Interviewer: The target is a probable 2-phosphosulfolactate phosphatase from Caldicellulosiruptor: MKIITFSHYKEVTDDVLKDSYAVVIDLLRATSTMIWAISNGAKGIIPVEDISEARLLKRLDESVLLGGERGGLKIEGFDLDNSPLSYKKEAIFGKTVVMTTTNGTRALKKASCAKRIFLGSFINAKKTAEYIMKETLHYNIDTISIVCAGTEEKFTLEDILCAGYFVDLFIENFPDVFLDDLSLASHVLYKKFENDPHEILKYSYHYNHLKKLGFEADLEFCLRKDFVDCVCEFRNLVVEKV

The starting design is a 72-residue minibinder: DSSIERFKKQVFAQAYDIFRKMAKDENKEEGFEMLEELVDKMKDKKDKEEIKKAADDFLEEIEEKIIKKKKE

Backbone model:
């Protein structure tokens, strides 16, 4: 088994990705929010890159909800922002949500050449890793790619910590795993801060940006481990429960 | 969503991706108008063949208007 980590969606190489199962991480907040929405009974999430794309999808099917953010804040005229706390069962059960963010939705679309694409977050990491390990063994897949979305043009500490948690879960079950340099660095960073990720994340640019906007509850929510029992896959342009 | 509604969204997503890749700044507004027309043609359709025809018409129109302009 080989684990390869990409620090930003723009760093992805198709030659590696096409033969792997991918885990796409945008911890604060896109993949955490999508996973939570699906776990609360959203029918599916349609990630789109452009606001205009989302608005045209609403025009095509008025029954969809529009969700997402620019600059951390709700888009004008949208039903939902990107806070997982807004994706309550009462708001989204049985609904398809069209979501647009910047890096998160682009990361999912950039990962499209992978054999299978899973959404990664702390909230369901153990269930997701267990499912991936089972499927890679069954189908003789020898590569797992961890694709961190980043923010703007830079990687984030929070995505790297979450990648490190996935590495920790995988190496526990694979006797001769090969880690690339970033997978190894991510794992070391995770192990150092696994009991209090706020100790390092208090220096994160994006963490502090969300804190300034009043999203401290989102930070706590997204950093909580393994309280969601669903596994989410991006397939045929839709995020759905496995 | 019904099987038809899901098919509409998939057709739209493919059309939007083509628009994004093919439309340049000078023809972006015209390409977006073609997308709006596609959406309006598909919105009330209940038959996959009619939806596919609308998508084929969009592809023909964008190819003719964008590719023909490049050749001239």

Where does it sit?

Designer: Its first two helices lie against a target helix carrying L56, L57 and L60. Target I46 and L237 extend that hydrophobic patch, and charged target residues surround it, including E49, D50, E53, R59 and D61. Every structure and outcome here comes from computation, not measurement.

Interviewer: The first trial swaps Q10M and Y16L in binder helix 1. Q10 grazes target N236, while Y16 hydrogen-bonds to target D50 and S52 and rests on D50 and E53. What is the outcome for complex formation?

Designer: It is predicted to be disfavoured, so the start remains the template, meaning the best design so far. M10 settles against target N236, but L16 keeps only target E53. Losing the tyrosine's hydrogen bonds is a likely cost, though the two swaps cannot be separated.

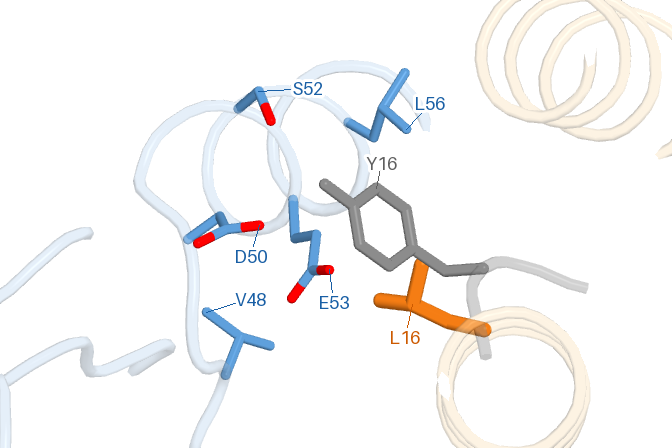
Y16L, with the old side chain gray, the new one orange, and target V48, D50, S52, E53 and L56 blue. The close-ups each come from a single predicted structure, whose polar contacts are dashed; the text follows the consensus of the predictions, so the two can differ.

Interviewer: In helix 2, binder L35 just brushes target L56. Does the L35Y variant bind more tightly or more loosely than the template?

Designer: Far more loosely, by prediction. The binder cannot be placed reliably, so there are no new contacts to interpret. Perhaps the larger, more polar tyrosine does not fit the leucine's space.

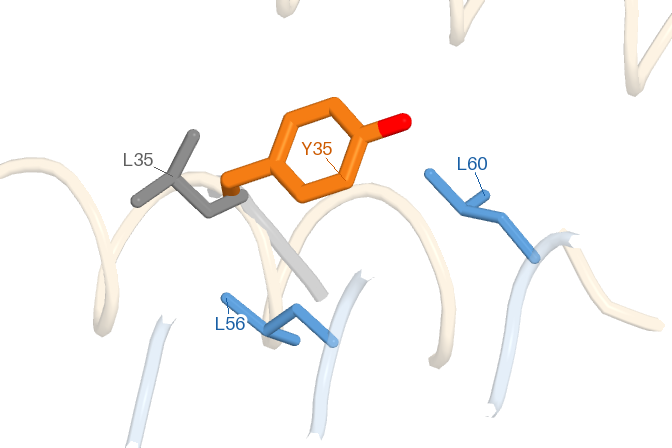
L35Y beside target L56 and L60.

Interviewer: Binder I18 has no lasting target contact, and E36 forms a salt bridge with target R59. Say whether I18R with E36K hurts or helps binding.

Designer: It is predicted to hurt. R18 finds no partner, K36 only skims target L56 and R59, and binder K8 and M42 leave target L60. Replacing an acid with a positive charge beside an arginine is the plausible problem, although I18R may contribute.

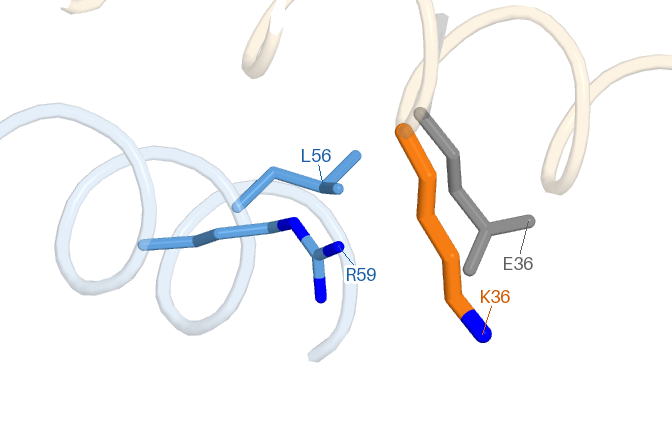
E36K beside target L56 and R59.

Interviewer: Binder A13, in helix 1, rests on target L237. What would you expect A13V to do to the strength of binding?

Designer: Probably strengthen it: the prediction improves, and A13V enters the template. Valine keeps target L237 and also reaches L57, while binder D17 gains a salt bridge to target K109. The extra methyl groups seem to fill hydrophobic space that alanine leaves open.

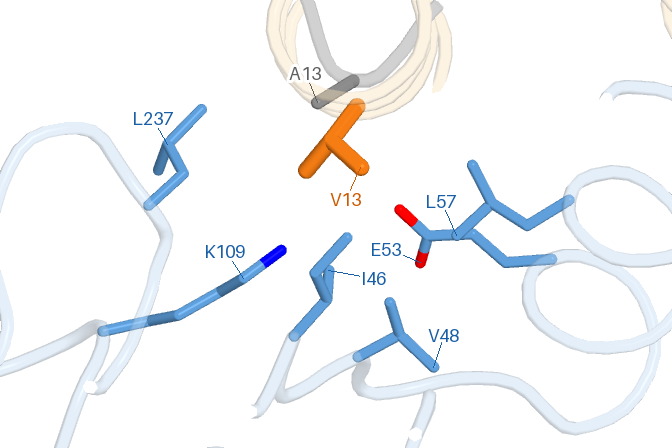
A13V among target I46, V48, E53, L57, K109 and L237.

Interviewer: Binder E5, early in helix 1, sits near another acid, target D61. Would ordering E5K give me a better binder?

Designer: No, a binder predicted to be equivalent, so the template stands. K5 hardly reaches target D61, and binder R20 now lies near the like-charged target R106. Removing the apparent repulsion may matter little at an edge where water can screen charges.

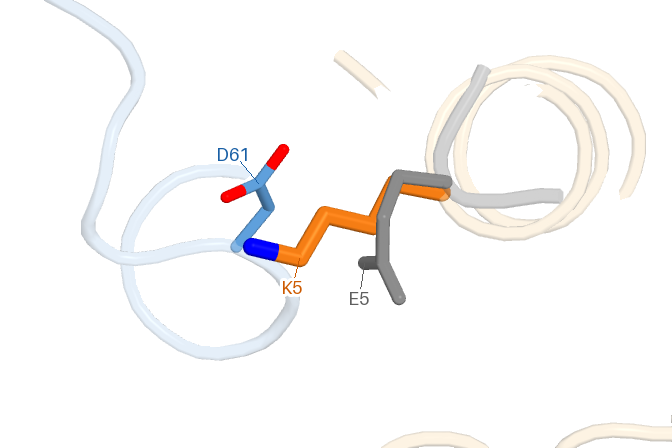
E5K beside target D61.

Interviewer: Binder K9 lies against target I46, L57, D61 and V64, with a salt bridge to D61. Binder F58, in helix 3, makes no steady contact. Does K9M with F58V strengthen or weaken the complex?

Designer: Neither, as modelled, and the pair is not kept. M9 holds the three hydrophobic partners and gives up target D61. Binder E36 gains target L56, while F12 loses target L60. The lysine's salt bridge looks dispensable.

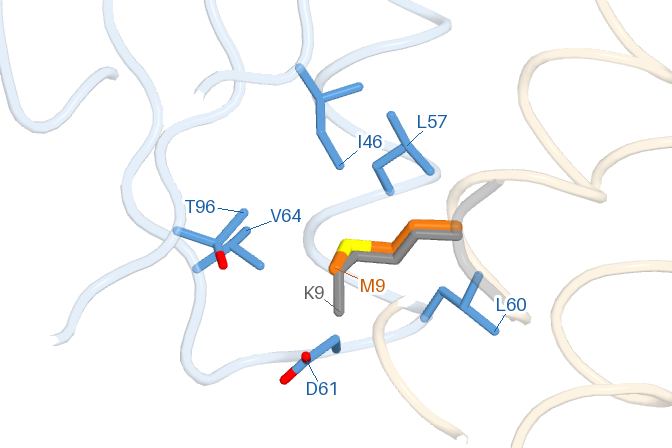
K9M among target I46, L57, L60, D61, V64 and T96.

Interviewer: Binder R20 now forms salt bridges with target E49 and D50, as E36 does with target R59. Predict the effect of R20Y with E36F on complex formation.

Designer: It is predicted to be strongly disfavoured. Y20 barely reaches target D50, and F36 lies on target L56 and R59. Both positions lose their salt bridges, and binder D17 loses its bridge to target K109. Aromatic packing apparently cannot replace that much charge pairing, though each swap's share is unknown.

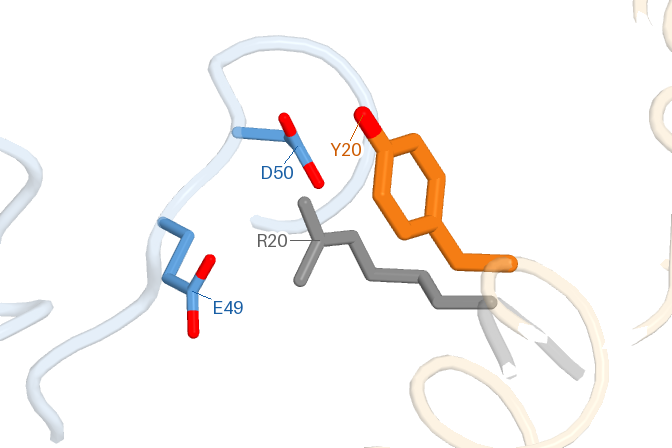
R20Y beside target E49 and D50.

Interviewer: F58V and E61D change binder helix 3, where neither residue holds on to the target. Is binding tighter or looser?

Designer: Neither; it is expected to bind about as well, and the template stays. The new residues also remain off the interface, which may be why. Binder D17 and E36 add packing on target K109 and L56, respectively, without evident benefit.

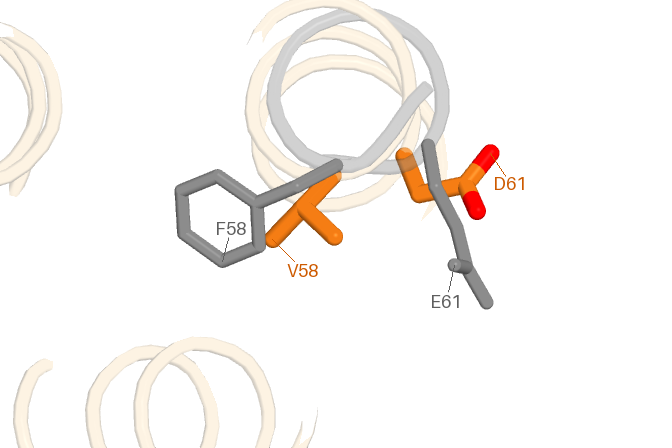
F58V and E61D, with no target residue near enough to draw.

Interviewer: Next come K9L and I62F. Binder K9 still touches target I46, L57 and V64 and pairs with D61, while binder I62 in helix 3 has no regular target partner. Does this hurt or help?

Designer: It helps in the prediction, and both swaps join A13V in the template. L9 keeps target I46, L57 and V64 without the salt bridge, and binder D17 adds packing against target K109. Leucine plausibly suits this greasy patch better than a charged side chain. However, F62, which stays off the target, could act through the binder's fold, so neither swap gets sole credit.

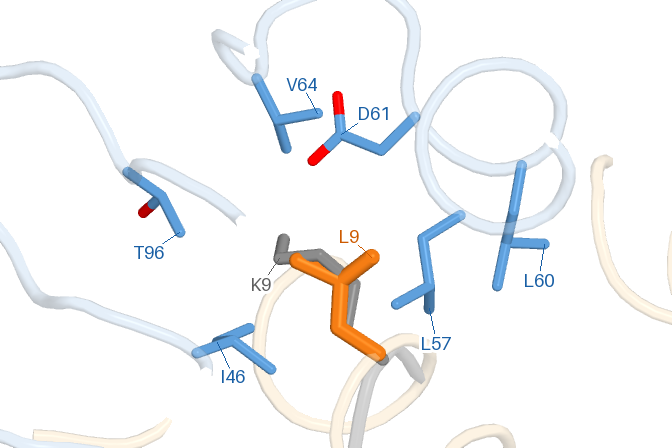
K9L among target I46, L57, L60, D61, V64 and T96.

Interviewer: Binder I51 and I67 are also helix 3 residues without stable target contacts. What should I51V with I67N do to binding, if anything?

Designer: Probably nothing, going by the prediction, so neither is adopted. Both positions stay clear of the target. Binder K43 trades its salt bridge with target E62 for contact with target L60, with no apparent net effect.

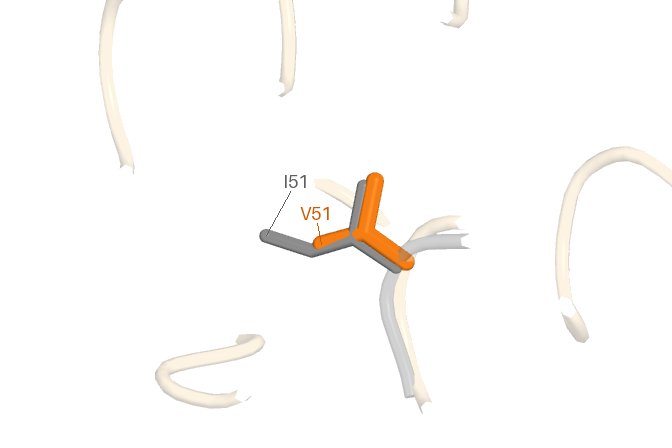
I51V, with no target residue near enough to draw.

Interviewer: Binder E5 is still close to target D61. Would E5K give me a better binder on this template?

Designer: No, an equivalent one is predicted again, and E5 stays. K5 now rests against target D61 but forms no salt bridge, which supports the idea that charge matters little here.

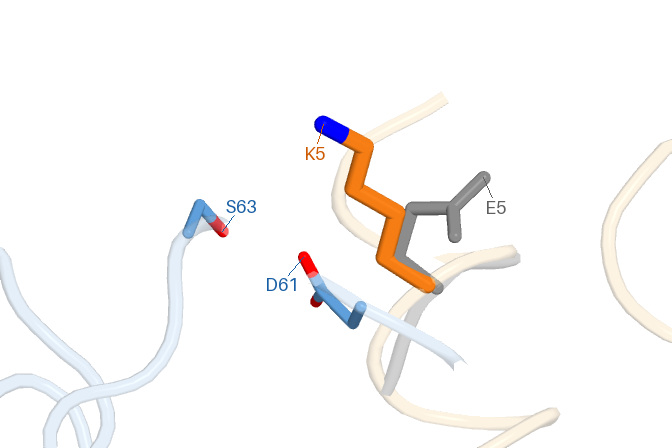
E5K beside target D61 and S63.

Interviewer: F58V and E61D also return, with both original binder residues still off the interface. Do they strengthen or weaken this complex?

Designer: They are predicted to weaken it. Neither new residue meets the target. Binder Q14 gains target L237 and D17 loses its packing on target K109, but those shifts hardly explain the result. Binder position 58 is one helical turn from the new F62, so internal packing might account for the different response on this template.

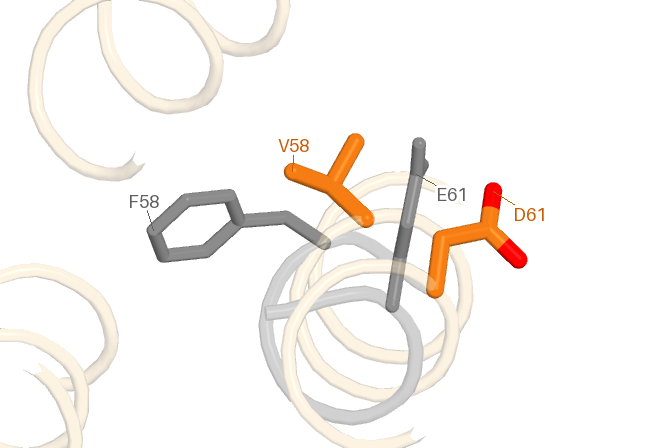
F58V and E61D, with no target residue within drawing range.

Interviewer: Binder L9 sits on target I46, L57 and V64, and Y16 hydrogen-bonds to target D50 and S52. How does L9M with Y16L affect complex formation?

Designer: It is predicted to be disfavoured. M9 touches target I46, L57, L60 and D61, while L16 again keeps only target E53. Binder R6 loses target V238 and E240, and Q10 loses a hydrogen bond to target N236. Both trials containing Y16L fare worse, which casts suspicion on it without isolating it.

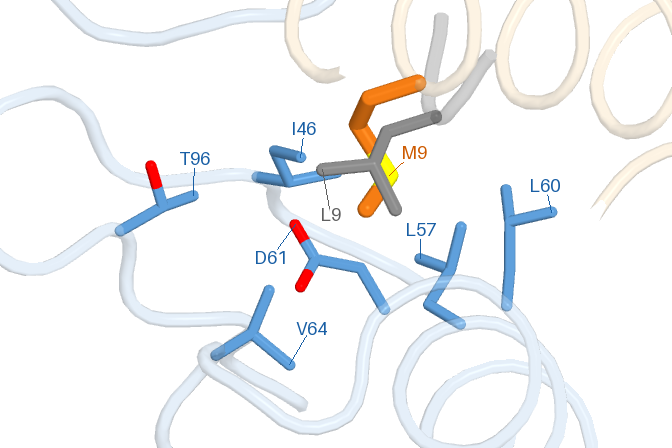
L9M among target I46, L57, L60, D61, V64 and T96.

Interviewer: Binder F12 spans target L56, L57 and L60, one turn from Y16 and its hydrogen bonds. Does F12I with Y16R bind more tightly or more loosely?

Designer: Much more loosely, the prediction says. I12 keeps target L57 and L60 but loses L56, and binder V39 comes off target R59. R16 forms a salt bridge with target D50 and touches E53, but has no bond to S52. A matching charge may be a poor substitute for tyrosine's ring and hydroxyl, and the reduced leucine coverage could add to the cost.

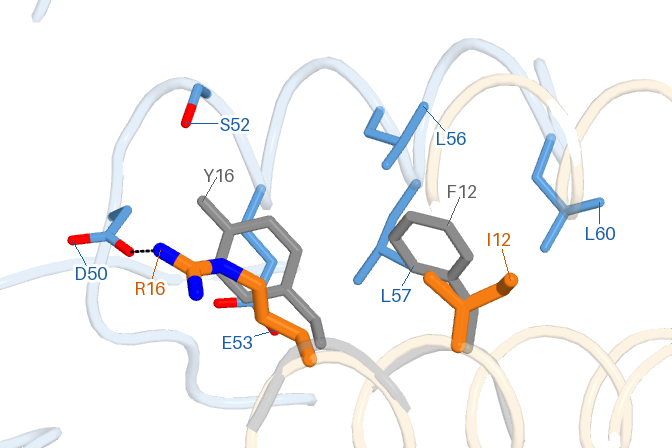
Y16R and F12I against target D50, S52, E53, L56, L57 and L60.

Interviewer: With binder E5 near target D61 and E36 paired with target R59, does E5L with E36P hurt or help?

Designer: It hurts the computed binding. L5 leans on target D61 and P36 on target L56, but the R59 bridge disappears, and binder F32 loses target S52 and L56. Proline lacks the backbone hydrogen a helix needs, so it may distort helix 2 as well as removing the charge.

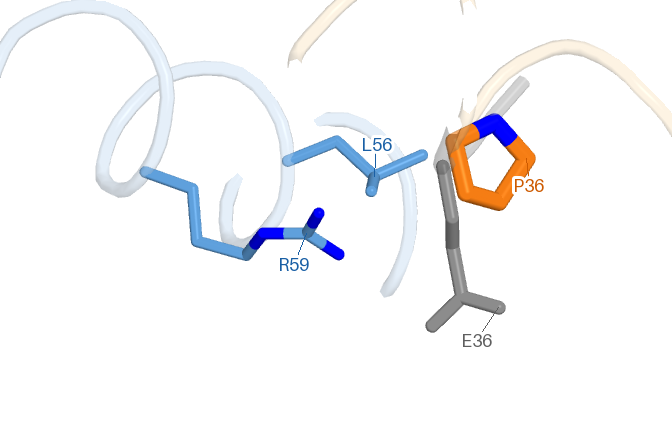
E36P beside target L56 and R59.

Interviewer: Binder F12 covers target L56, L57 and L60, and Q14 grazes target L237. What do you expect F12V with Q14R to do to binding strength?

Designer: Probably nothing; it is modelled as about level with the template, which is retained. V12 still touches all those leucines, and R14 settles on target L237. Binder L9 gains target L60 and L35 gains target L56. The ring therefore seems replaceable in this combination, perhaps because neighbours or R14 compensate.

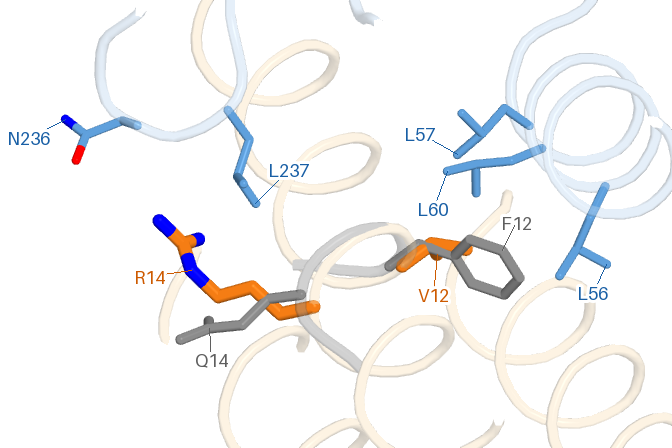
F12V and Q14R with target L56, L57, L60, N236 and L237.

Interviewer: Binder S3 is in a loop with no settled target contact. Q10 hydrogen-bonds to the backbone of target N236 and touches V238. Would ordering S3G with Q10L get me a better binder?

Designer: No, the prediction is for an equivalent binder, so both are left out. G3 stays free of the target, while L10 lies against target I46, L237 and V238. The added hydrophobic contact may roughly repay the lost hydrogen bond.

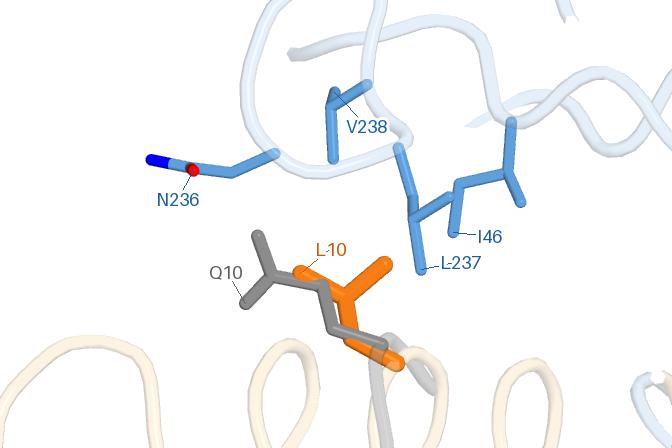
Q10L among target I46, N236, L237 and V238.

Interviewer: Take E5K with L9M, where binder E5 neighbours target D61 and L9 contacts target I46, L57 and V64. Does that strengthen or weaken the complex?

Designer: It is predicted to do neither, and the template is unchanged. K5 skims target D61 and S63, and M9 keeps target I46 and L57. Methionine thus appears tolerated, which points further toward Y16L as the trouble in the earlier pairing with L9M. It also cautions against treating leucine as uniquely suited to position 9.

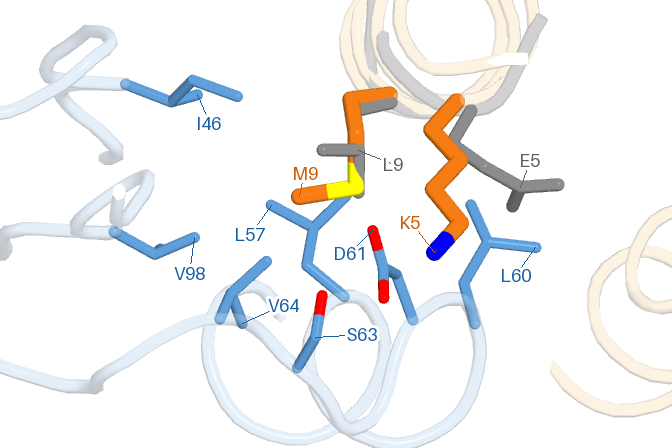
L9M and E5K with target I46, L57, L60, D61, S63, V64 and V98.

Interviewer: Which design comes out best overall?

Designer: The one carrying K9L, A13V and I62F. It is predicted to bind better than the start, with a confidently modelled interface, though whether it really binds is unknown. Its sequence is: DSSIERFKLQVFVQAYDIFRKMAKDENKEEGFEMLEELVDKMKDKKDKEEIKKAADDFLEEFEEKIIKKKKE

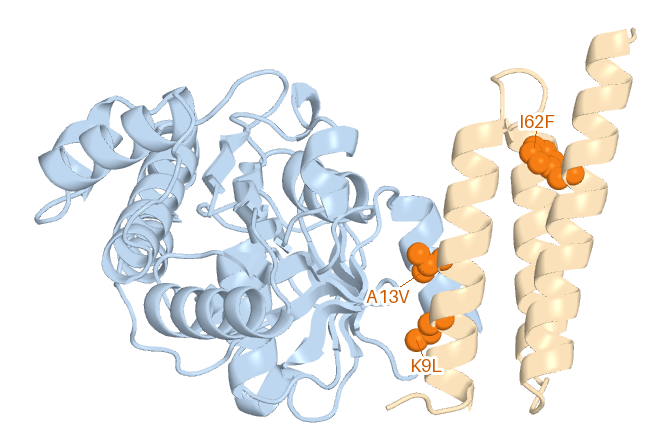
The whole final complex, with the target pale blue, the binder pale orange, and the side chains changed by K9L, A13V and I62F as orange spheres.

Interviewer: What does this target want from a binder?

Designer: The predictions favour a hydrophobic centre with specific polar partners around it. Binder positions 9, 12 and 13 should be nonpolar, covering target I46, L56, L57, L60, V64 and L237, with binder F32 and V39 alongside. Valine at 13 is the only gain traced to a single swap. Leucine or methionine serves at 9, and phenylalanine at 12, where valine also passes when accompanied by Q14R.

Around that centre, they favour keeping binder Y16 to hydrogen-bond with target D50 and S52, R20 to pair with target E49 and D50, and an acid at 36 facing target R59, although this evidence comes from paired swaps. Binder position 5 accepts either charge, and position 10 can trade a hydrogen bond for packing.

They argue against tyrosine at binder position 35, proline at 36, and giving up the salt bridges at 20 and 36 for aromatic bulk. Even helix 3 calls for care, because swaps away from the target can be neutral on one template and costly on another.